# Designing a minibinder against a pyridoxamine 5'-phosphate oxidase family protein

The target is a pyridoxamine 5'-phosphate oxidase family protein from Myxococcia.

Target sequence: MRLAANTDSGFPVILSLWFLEEDGQLLAAVHRDARIANRLKTDPRCAFEIAPNEAPYRGVRGQAVASMTPEGASALLERLLDRYLGSGDSSLGRFLLARAEEELVVRLRPVRIASWDYGVRMKDALKR

Starting binder sequence: NDYILDSDEKKYNKDGKVTKKFAKKLEKGLKKLLKENGINEVTEAQLETFLVLIGFEYYDVEQ

The predicted pose of the binder on its target:
């Protein structure tokens, strides 16, 4: 997931986060000392995009309001490790889980969502 | 046991930005850890994801 956060300069910043969807909300983990944590505390309004970098080109984008809590960070980090690395029982997984008490759960509540799917259009073009 | 973060390298300059030397060392350490997990080619997006999990961002690095 790509997340766009507001800055005090008026220019947004974009960064890539691992994420999960739960009950219509997006969950990510960030270290409590990362600048993104402070940015979302200052202004919880953000934008997001979930799309692959390869064909078929489809995705979801929108606007959201962020909230953050240290509660459940270890459990979320385990779920993210399983999703993106296939196993939490690895040197990287153990390194990150040993530091889980330093993480915040970032919960994005979408307020506007749009989707696109160029895969259907691309398949029709290629058939011809 | 945070061998990636236990560097003697200066982390921050006088302006509070991450030094180039520390950022390079951190990136090298993260790439090594990813290779140990079977991830041999790392995109900047993947590296950015891991940096945020340990409290750093590309936007914090001095020029």
């Amino acid at each position: 997931m790509r997340l766009a956060a507001n800055t005090d300069s008026g220019f947004p910043v974009i960064l890539s986060l691992w994420f999960l969807e739960e009950d219509g909300q997006l969950l990510a983990a960030v270290h409590r000392d990362a600048r993104i944590a402070n940015r979302l505390k200052t202004d919880p309004r953000c934008a997001f995009e979930i799309a692959p970098n390869e064909a078929p080109y489809r995705g979801v984008r929108g606007q959201a309001v962020a909230s953050m809590t240290p509660e459940g960070a270890s459990a979320l980090l385990e779920r993210l490790l399983d999703r993106y690395l296939g196993s939490g029982d690895s040197s990287l997984g153990r390194f990150l889980l040993a530091r889980a008490e330093e993480e915040l759960v970032v919960r994005l509540r979408p307020v506007r969502i749009a989707s696109w799917d160029y895969g259907v259009r691309m398949k029709d073009a290629l058939k011809r | 046991n945070d061998y990636i973060l236990d560097s003697d390298e200066k982390k921050y300059n006088k302006d509070g930005k991450v030094t180039k030397k520390f950022a390079k060392k951190l990136e090298k350490g993260l790439k090594k850890l990813l290779k140990e997990n079977g991830i041999n080619e790392v995109t900047e997006a993947q590296l950015e994801t891991f940096l945020v999990l340990i409290g750093f961002e590309y936007y914090d690095v001095e020029q």

Every structure and effect on binding here is a computational prediction, not a measurement.

## Mutant 1

The starting binder has no reliable pose, so we cannot say what its residues touch. Introducing p.Asn37Gln, p.Leu53Asn, p.Gly55Trp and p.Asp60Trp is predicted to disfavor binding. The mutant is equally hard to place, leaving no structural explanation, and the starting design remains the current lead.

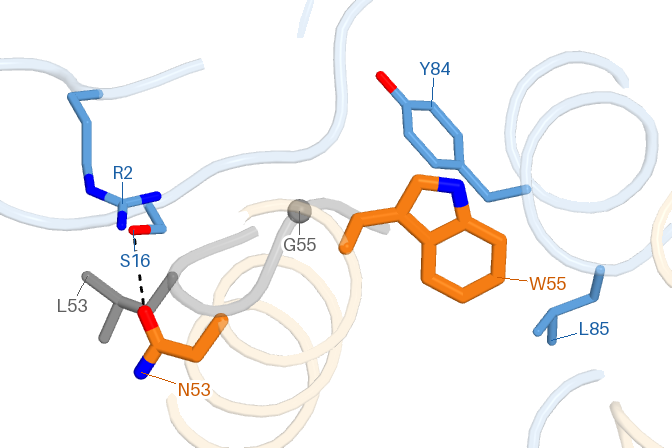
Binder substitutions p.Leu53Asn and p.Gly55Trp near target Arg2, Ser16, Tyr84 and Leu85, with the old binder overlaid on the new pose (old side chains gray, new orange, target blue). These views use one predicted model apiece and draw its polar contacts as dashes; the text counts only contacts that most of the models share.

## Mutant 2

Next come p.Glu57Asp and p.Tyr59Ser in the binder's C-terminal loop, whose partners are unknown. With the current lead as reference, predicted affinity is roughly maintained. No dependable pose emerges, and neither substitution is kept.

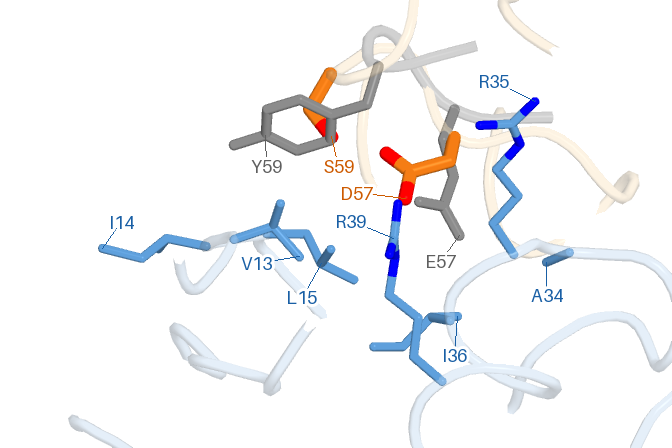
Binder substitutions p.Glu57Asp and p.Tyr59Ser beside target Ala34, Arg35, Ile36 and Arg39.

## Mutant 3

Carrying p.Phe50Tyr, p.Val52Thr, p.Gly55His and p.Tyr59Phe, at second-helix and loop positions with no assignable contacts, the binder is impaired in predicted binding relative to the current lead. Its placement stays uncertain, and so does the cause.

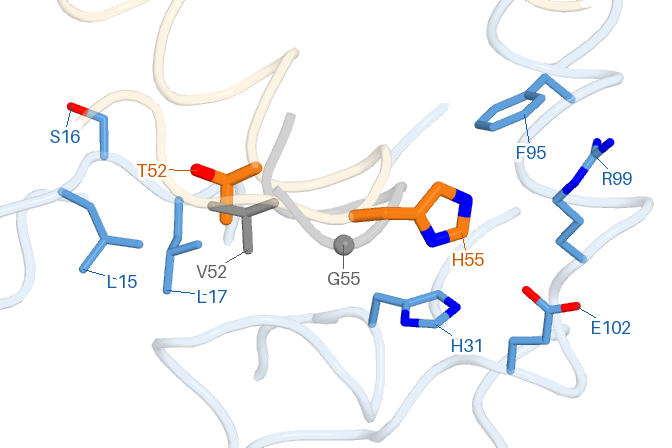
Binder substitutions p.Val52Thr and p.Gly55His with target Leu17, His31, Phe95 and Arg99.

## Mutant 4

The substitutions p.Ala45Glu, p.Thr49Ile, p.Leu51Phe and p.Ile54Val all fall in the binder's second helix, which so far lacks defined contacts. Adding them should make binding much tighter, according to the prediction, and this mutant becomes the current lead.

The binder now has a defined pose. Its Glu45 forms a salt bridge with target Arg2 and a hydrogen bond to target Ser16, while its Ile49 lies against target Ser16, Leu17 and Trp18. Binder Val54 only grazes the target, and Phe51 makes no consistent contact. A complementary charge beside a more hydrophobic helix face plausibly anchors the binder, though no single substitution can take the credit.

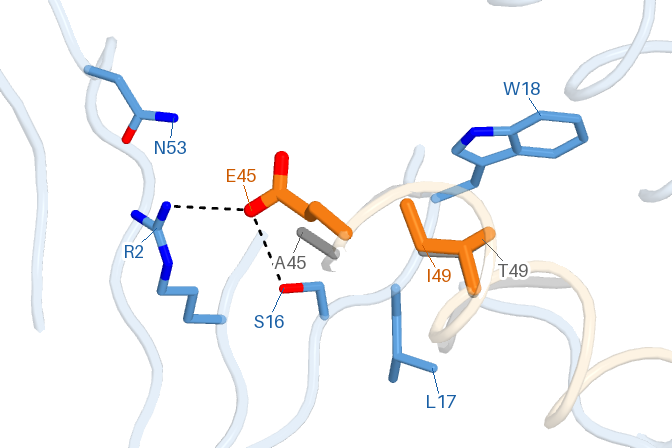
Binder substitutions p.Thr49Ile and p.Ala45Glu beside target Arg2, Ser16, Leu17 and Trp18.

## Mutant 5

This mutant combines p.Phe50His, p.Leu53Ala, p.Glu57Tyr and p.Asp60Gly. Binder Phe50 rests on target Trp18 and Leu92, and Leu53 on target Trp18, Ala29 and Leu96. Binder Glu57 hydrogen-bonds to the backbone of target Arg35 and Ile36, while Asp60 pairs with that arginine's charge.

Versus the current lead, the variant is predicted to be a much weaker binder. It loses its defined pose, probably because hydrophobic packing and acidic contacts are stripped away together.

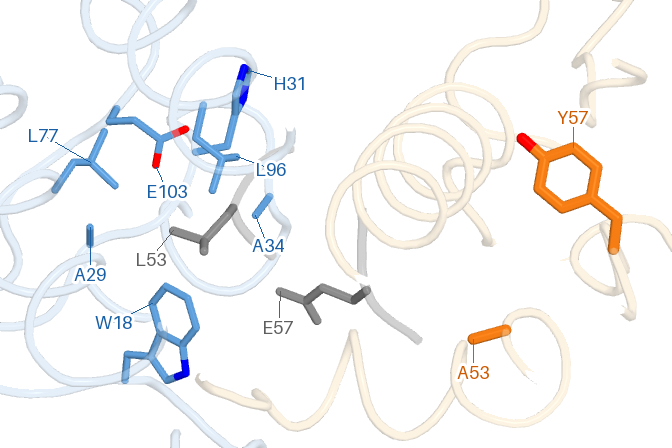
Binder substitutions p.Glu57Tyr and p.Leu53Ala, overlaid on the earlier pose, near target Trp18, Ala29, Ala34 and Leu96.

## Mutant 6

In the binder's N-terminal loop, p.Ile4Leu and p.Leu5Ile swap isomers. Ile4 brushes target Phe95, and Leu5 lies against target Phe95 and Arg99. This form is modelled to grip the target about as tightly as the current lead, and is not kept.

Binder Leu4 gains packing on target Phe95 as Ile5 loosens, and the first helix sheds some contact with target Ser91 and Phe95. The gains and losses may simply cancel.

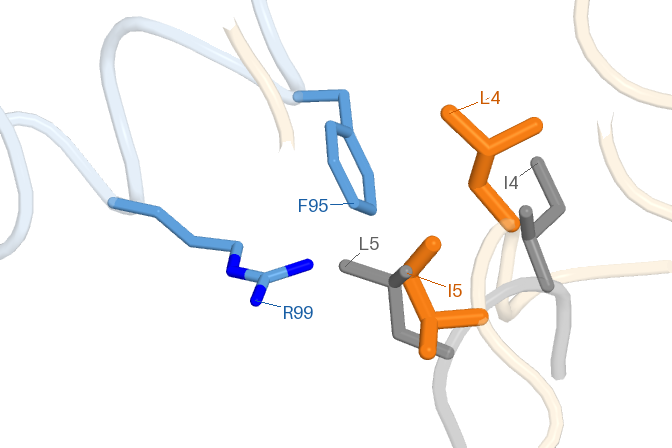
Binder substitutions p.Leu5Ile and p.Ile4Leu next to target Phe95 and Arg99.

## Mutant 7

Here p.Val18Ile and p.Asn40Phe alter binder loop residues that make no lasting contact with the target. The pair is predicted to favor binding, and both are carried forward in the current lead.

Neither new side chain engages the target. Elsewhere, binder Asp2 gains a salt bridge to target Arg99, binder Leu30 meets target Leu92, and binder Phe50 trades target Trp18 for Phe95. Binder Glu45 loses its hydrogen bond to target Ser16. The benefit seems indirect, perhaps through how the loops seat the helices.

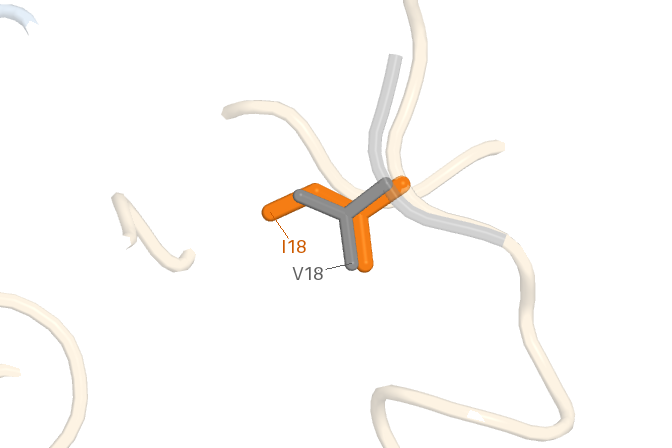
Binder substitution p.Val18Ile, with no target residue near enough to draw.

## Mutant 8

With p.Glu45Ser and p.Val54Ile, the binder changes its salt-bridge partner for target Arg2 and a valine that skims target His31, Phe95 and Leu96. Predicted affinity decreases relative to the current lead.

Binder Ser45 hardly reaches target Arg2 or Ser16. Binder Ile54 settles on target Phe95, but Phe50 leaves that ring and Leu30 leaves target Leu92. The extra methyl group apparently cannot make up for the lost ion pair and rearranged packing.

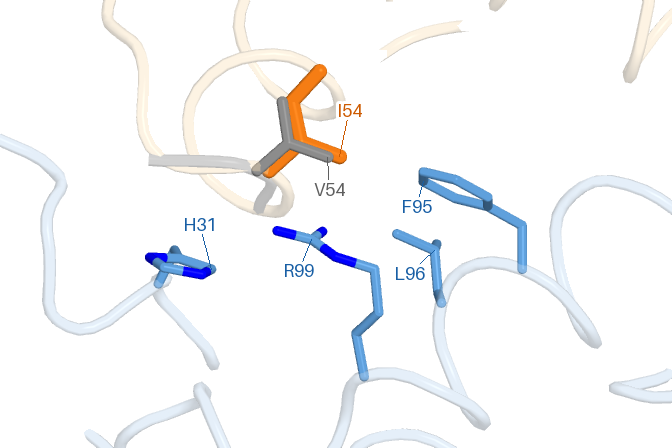
Binder substitution p.Val54Ile among target His31, Phe95, Leu96 and Arg99.

## Mutant 9

The substitutions are p.Asn1Arg and p.Leu53Ser. Binder Asn1 only brushes target Phe95, whereas Leu53 nestles among target Trp18, Ala29 and Leu96. Carrying both, the binder is greatly impaired in predicted binding against the current lead.

Binder Arg1 finds no stable partner, and Ser53 makes only glancing contact with target His31, Leu96 and Glu103. The serine is the likelier cause, being too small and polar to fill a hydrophobic pocket.

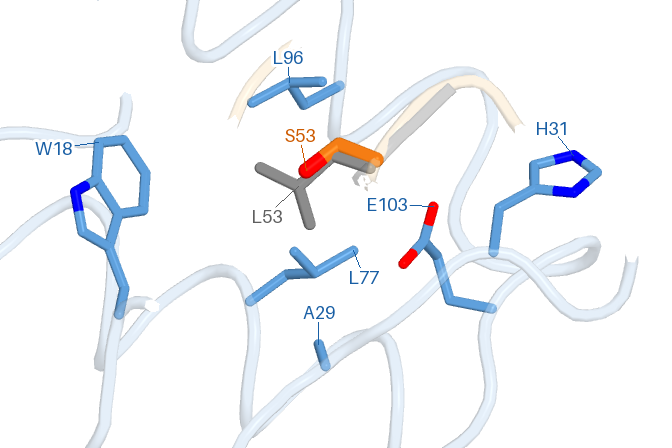
Binder substitution p.Leu53Ser with target Trp18, Ala29, His31, Leu96 and Glu103.

## Mutant 10

Now p.Leu53Ile changes the same pocket residue, and p.Phe56Leu replaces a binder loop residue that grazes target Ala34. Adding them is expected to make binding much weaker than the current lead's.

No reliable pose remains. Isoleucine branches closer to the backbone than leucine, so the pocket may demand shape as well as hydrophobicity, although losing binder Phe56 could also matter.

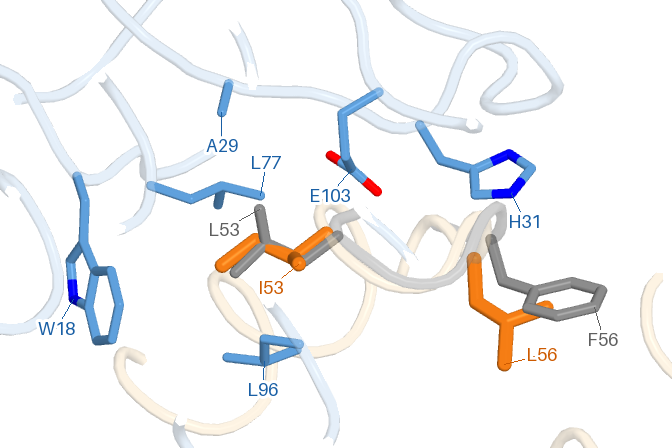
Binder substitutions p.Leu53Ile and p.Phe56Leu near target Trp18, Ala29, Leu77 and Leu96.

## Mutant 11

This mutant carries p.Leu5Phe, p.Asn37Asp, p.Glu45Ala and p.Val52Ala. Binder Leu5 contacts target Phe95 and Arg99, Asn37 hydrogen-bonds to target Ser91, and Glu45 pairs with target Arg2. Binder Val52 sits against target Leu17 and Val30.

Versus the current lead, the variant is computed to be by far the weaker binder. Its Phe5 disengages, Ala45 cannot form the salt bridge, and Ala52 retains only a backbone hydrogen bond to target His31. These losses probably outweigh the gains, which include a hydrogen bond from binder Asp37 to the backbone of target Leu92.

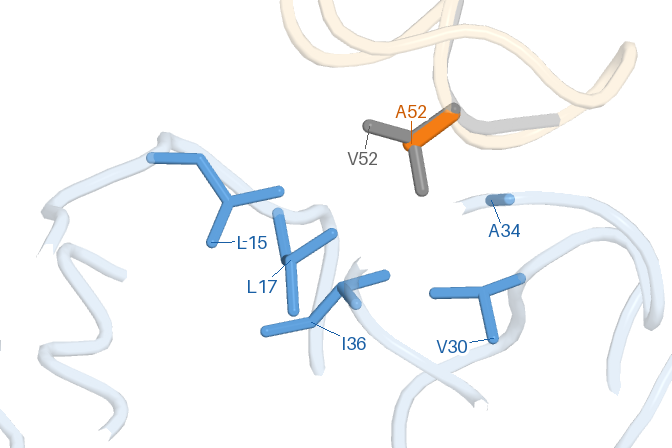
Binder substitution p.Val52Ala facing target Leu15, Leu17, Val30 and Ile36.

## Mutant 12

Here p.Asn37Asp comes with p.Val52Ser, again altering the binder's contacts with target Ser90 and Ser91 and with target Leu17 and Val30. This form is predicted to grip less tightly than the current lead.

Binder Asp37 bonds to the backbone of target Ser91 and Leu92 but no longer to the serine's hydroxyl. Binder Ser52 keeps its backbone bond and, like alanine, loses the packing, suggesting that this nonpolar patch needs valine's methyl groups.

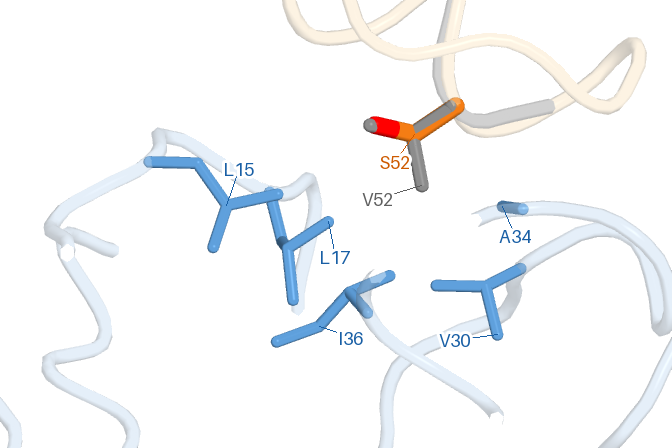
Binder substitution p.Val52Ser facing target Leu15, Leu17, Val30 and Ile36.

## Mutant 13

The next set is p.Ile49Thr, p.Phe51Tyr, p.Glu57Asp and p.Tyr58Lys. Binder Ile49 covers target Ser16 to Trp18, and Glu57 holds the target backbone at Arg35 and Ile36; binder Phe51 and Tyr58 have no regular partners. Together, the substitutions are predicted to strongly disfavor binding relative to the current lead.

The binder can no longer be placed reliably. The poorly placed starting design also has Thr49, which suggests, without proving, that isoleucine there is an anchor.

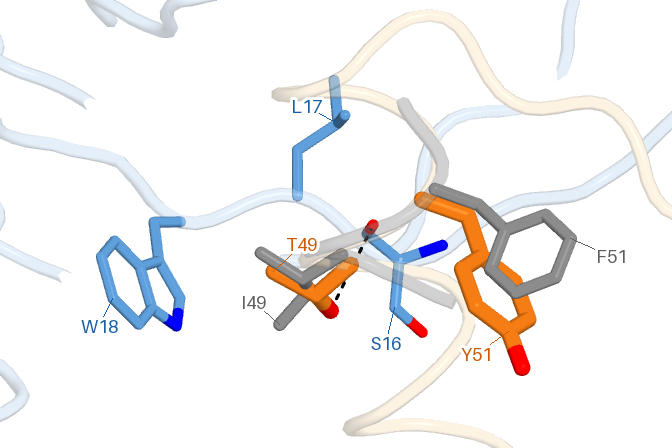
Binder substitutions p.Ile49Thr and p.Phe51Tyr beside target Ser16, Leu17 and Trp18.

## Mutant 14

This mutant combines p.Leu5Phe, p.Leu33Pro, p.Phe50Tyr and p.Phe56His. Binder Leu5, Leu33 and Phe50 gather around target Phe95, the latter two also meeting target Leu92, while binder Phe56 skims target Ala34. Predicted affinity falls steeply from that of the current lead.

There is no dependable pose to inspect. Proline may well disrupt the binder's first helix, and the other substitutions could disturb the hydrophobic cluster further.

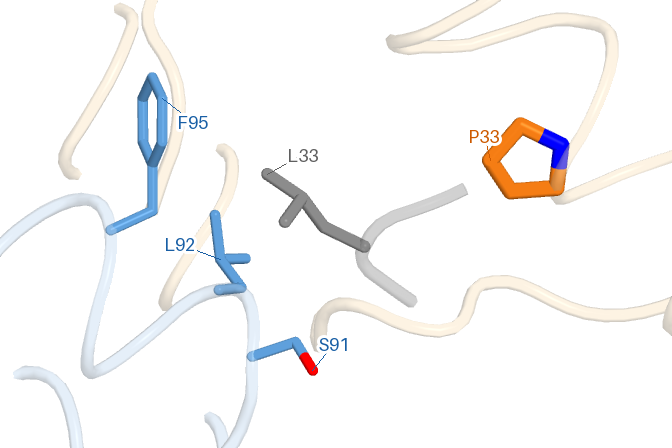
Binder substitution p.Leu33Pro, overlaid on the earlier pose, with target Ser91, Leu92 and Phe95.

## Mutant 15

The substitutions are p.Lys10Pro, p.Glu45Ala, p.Val52Ser and p.Glu57Asp. Binder Lys10 has no persistent contact, while the others engage target Arg2, the Leu17 and Val30 patch, and Arg35 and Ile36, respectively. So altered, the binder is severely impaired in modelled binding compared with the current lead.

The salt bridge and valine packing disappear, and binder Asp57 merely brushes target Arg35 and Arg39. Aspartate keeps the charge but seems too short for the backbone hydrogen bonds. Its apparent harmlessness in mutant 2 may reflect a binder with no settled interface to lose.

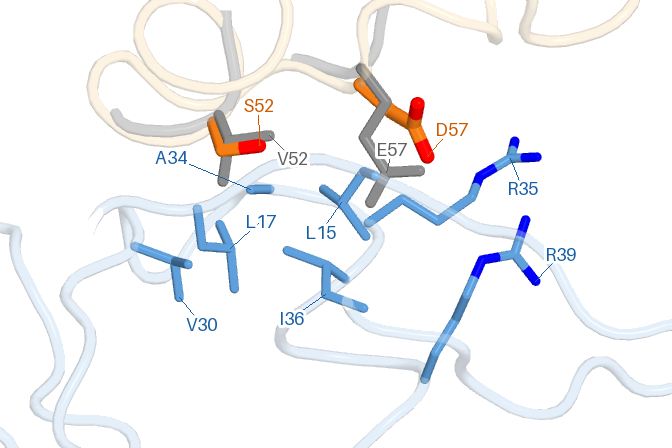
Binder substitutions p.Val52Ser and p.Glu57Asp with target Leu17, Val30, Arg35 and Ile36.

## Mutant 16

Here we have p.Leu5Gln, p.Glu36Gly, p.Asn37Tyr and p.Glu57Asp. Binder Leu5 rests on target Phe95 and Arg99, Glu36 and Asn37 hydrogen-bond to target Ser91, and Glu57 bonds to target Arg35 and Ile36. Adding these substitutions is expected to make binding far weaker than the current lead's.

Binder Gln5 finds a hydrogen bond to target Arg99, and Tyr37 to target Ser87 and Ser90. However, binder Gly36 loses contact and Asp57 again falls short. The new bonds seem a poor exchange for the old, and glycine may also loosen the helix.

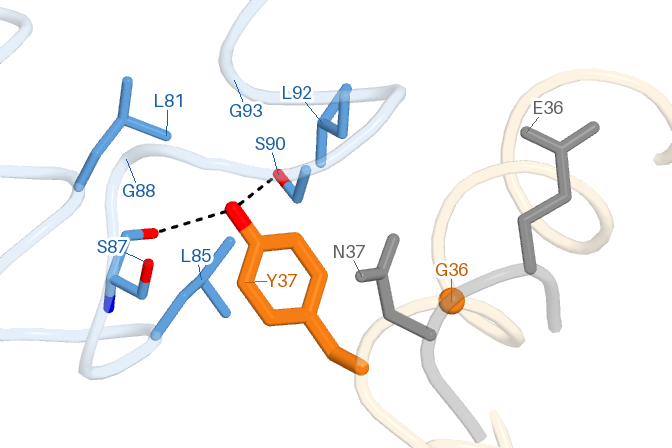
Binder substitutions p.Asn37Tyr and p.Glu36Gly near target Leu85, Ser87, Ser90 and Leu92.

## Mutant 17

With p.Ile4Arg and p.Val54Asn, polar side chains replace binder Ile4, which in the current lead lies on target Phe95, and Val54, which skims target His31, Phe95 and Leu96. This form is predicted to grip much less tightly.

Its pose becomes uncertain. The hydrophobic surroundings of target Phe95 may tolerate polar groups poorly, but either substitution could be responsible.

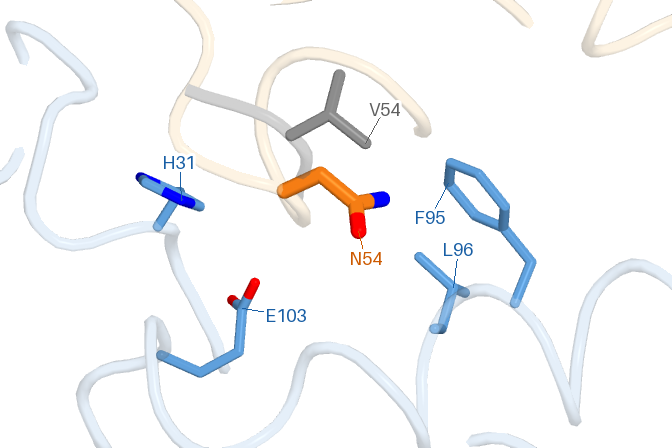
Binder substitution p.Val54Asn, overlaid on the earlier pose, near target His31, Phe95 and Leu96.

## What this target wants from a binder

The best design overall is mutant 7, predicted to bind far better than the start and through a well-defined interface. It carries p.Val18Ile, p.Asn40Phe, p.Ala45Glu, p.Thr49Ile, p.Leu51Phe and p.Ile54Val.

Final binder sequence: NDYILDSDEKKYNKDGKITKKFAKKLEKGLKKLLKENGIFEVTEEQLEIFFVLVGFEYYDVEQ

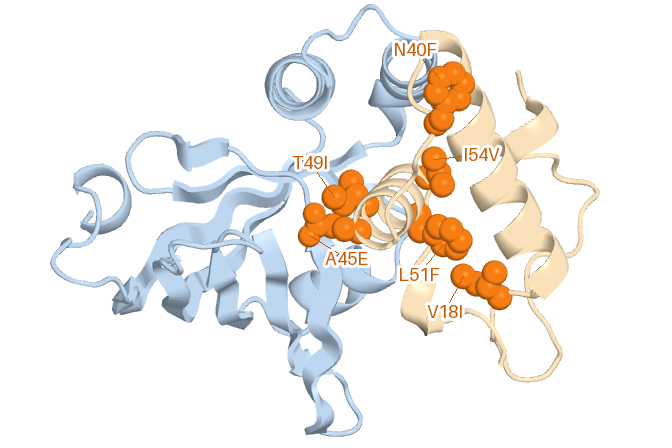
The final complex, with the target pale blue, the binder pale orange and side chains that differ from the start as orange spheres.

The predictions favor a closely fitted hydrophobic face on the binder's second helix: Ile49 over target Ser16 to Trp18, Val52 against target Leu17 and Val30, and Leu53 among target Trp18, Ala29 and Leu96. They also favor nonpolar cover for target Leu92 and Phe95, supplied by binder Ile4, Leu5, Leu30, Leu33, Leu34 and Phe50.

Around this core, they favor polar side chains with suitable charge and reach. Binder Asp2, Glu45 and Asp60 pair with target Arg99, Arg2 and Arg35, respectively. Binder Glu36 and Asn37 hydrogen-bond to target Ser91, Glu48 to target Ser16, and Glu57 to the target backbone at Arg35 and Ile36. Binder Ile18 and Phe40 are favored as a pair despite lying outside the contact surface.

Because the substitutions come in groups, individual preferences remain inferences. Still, the predictions argue against shortening binder Glu45 or Glu57, shrinking Val52, reshaping Leu53, adding polarity to the hydrophobic contacts, or putting proline or glycine into the contact face of the first helix.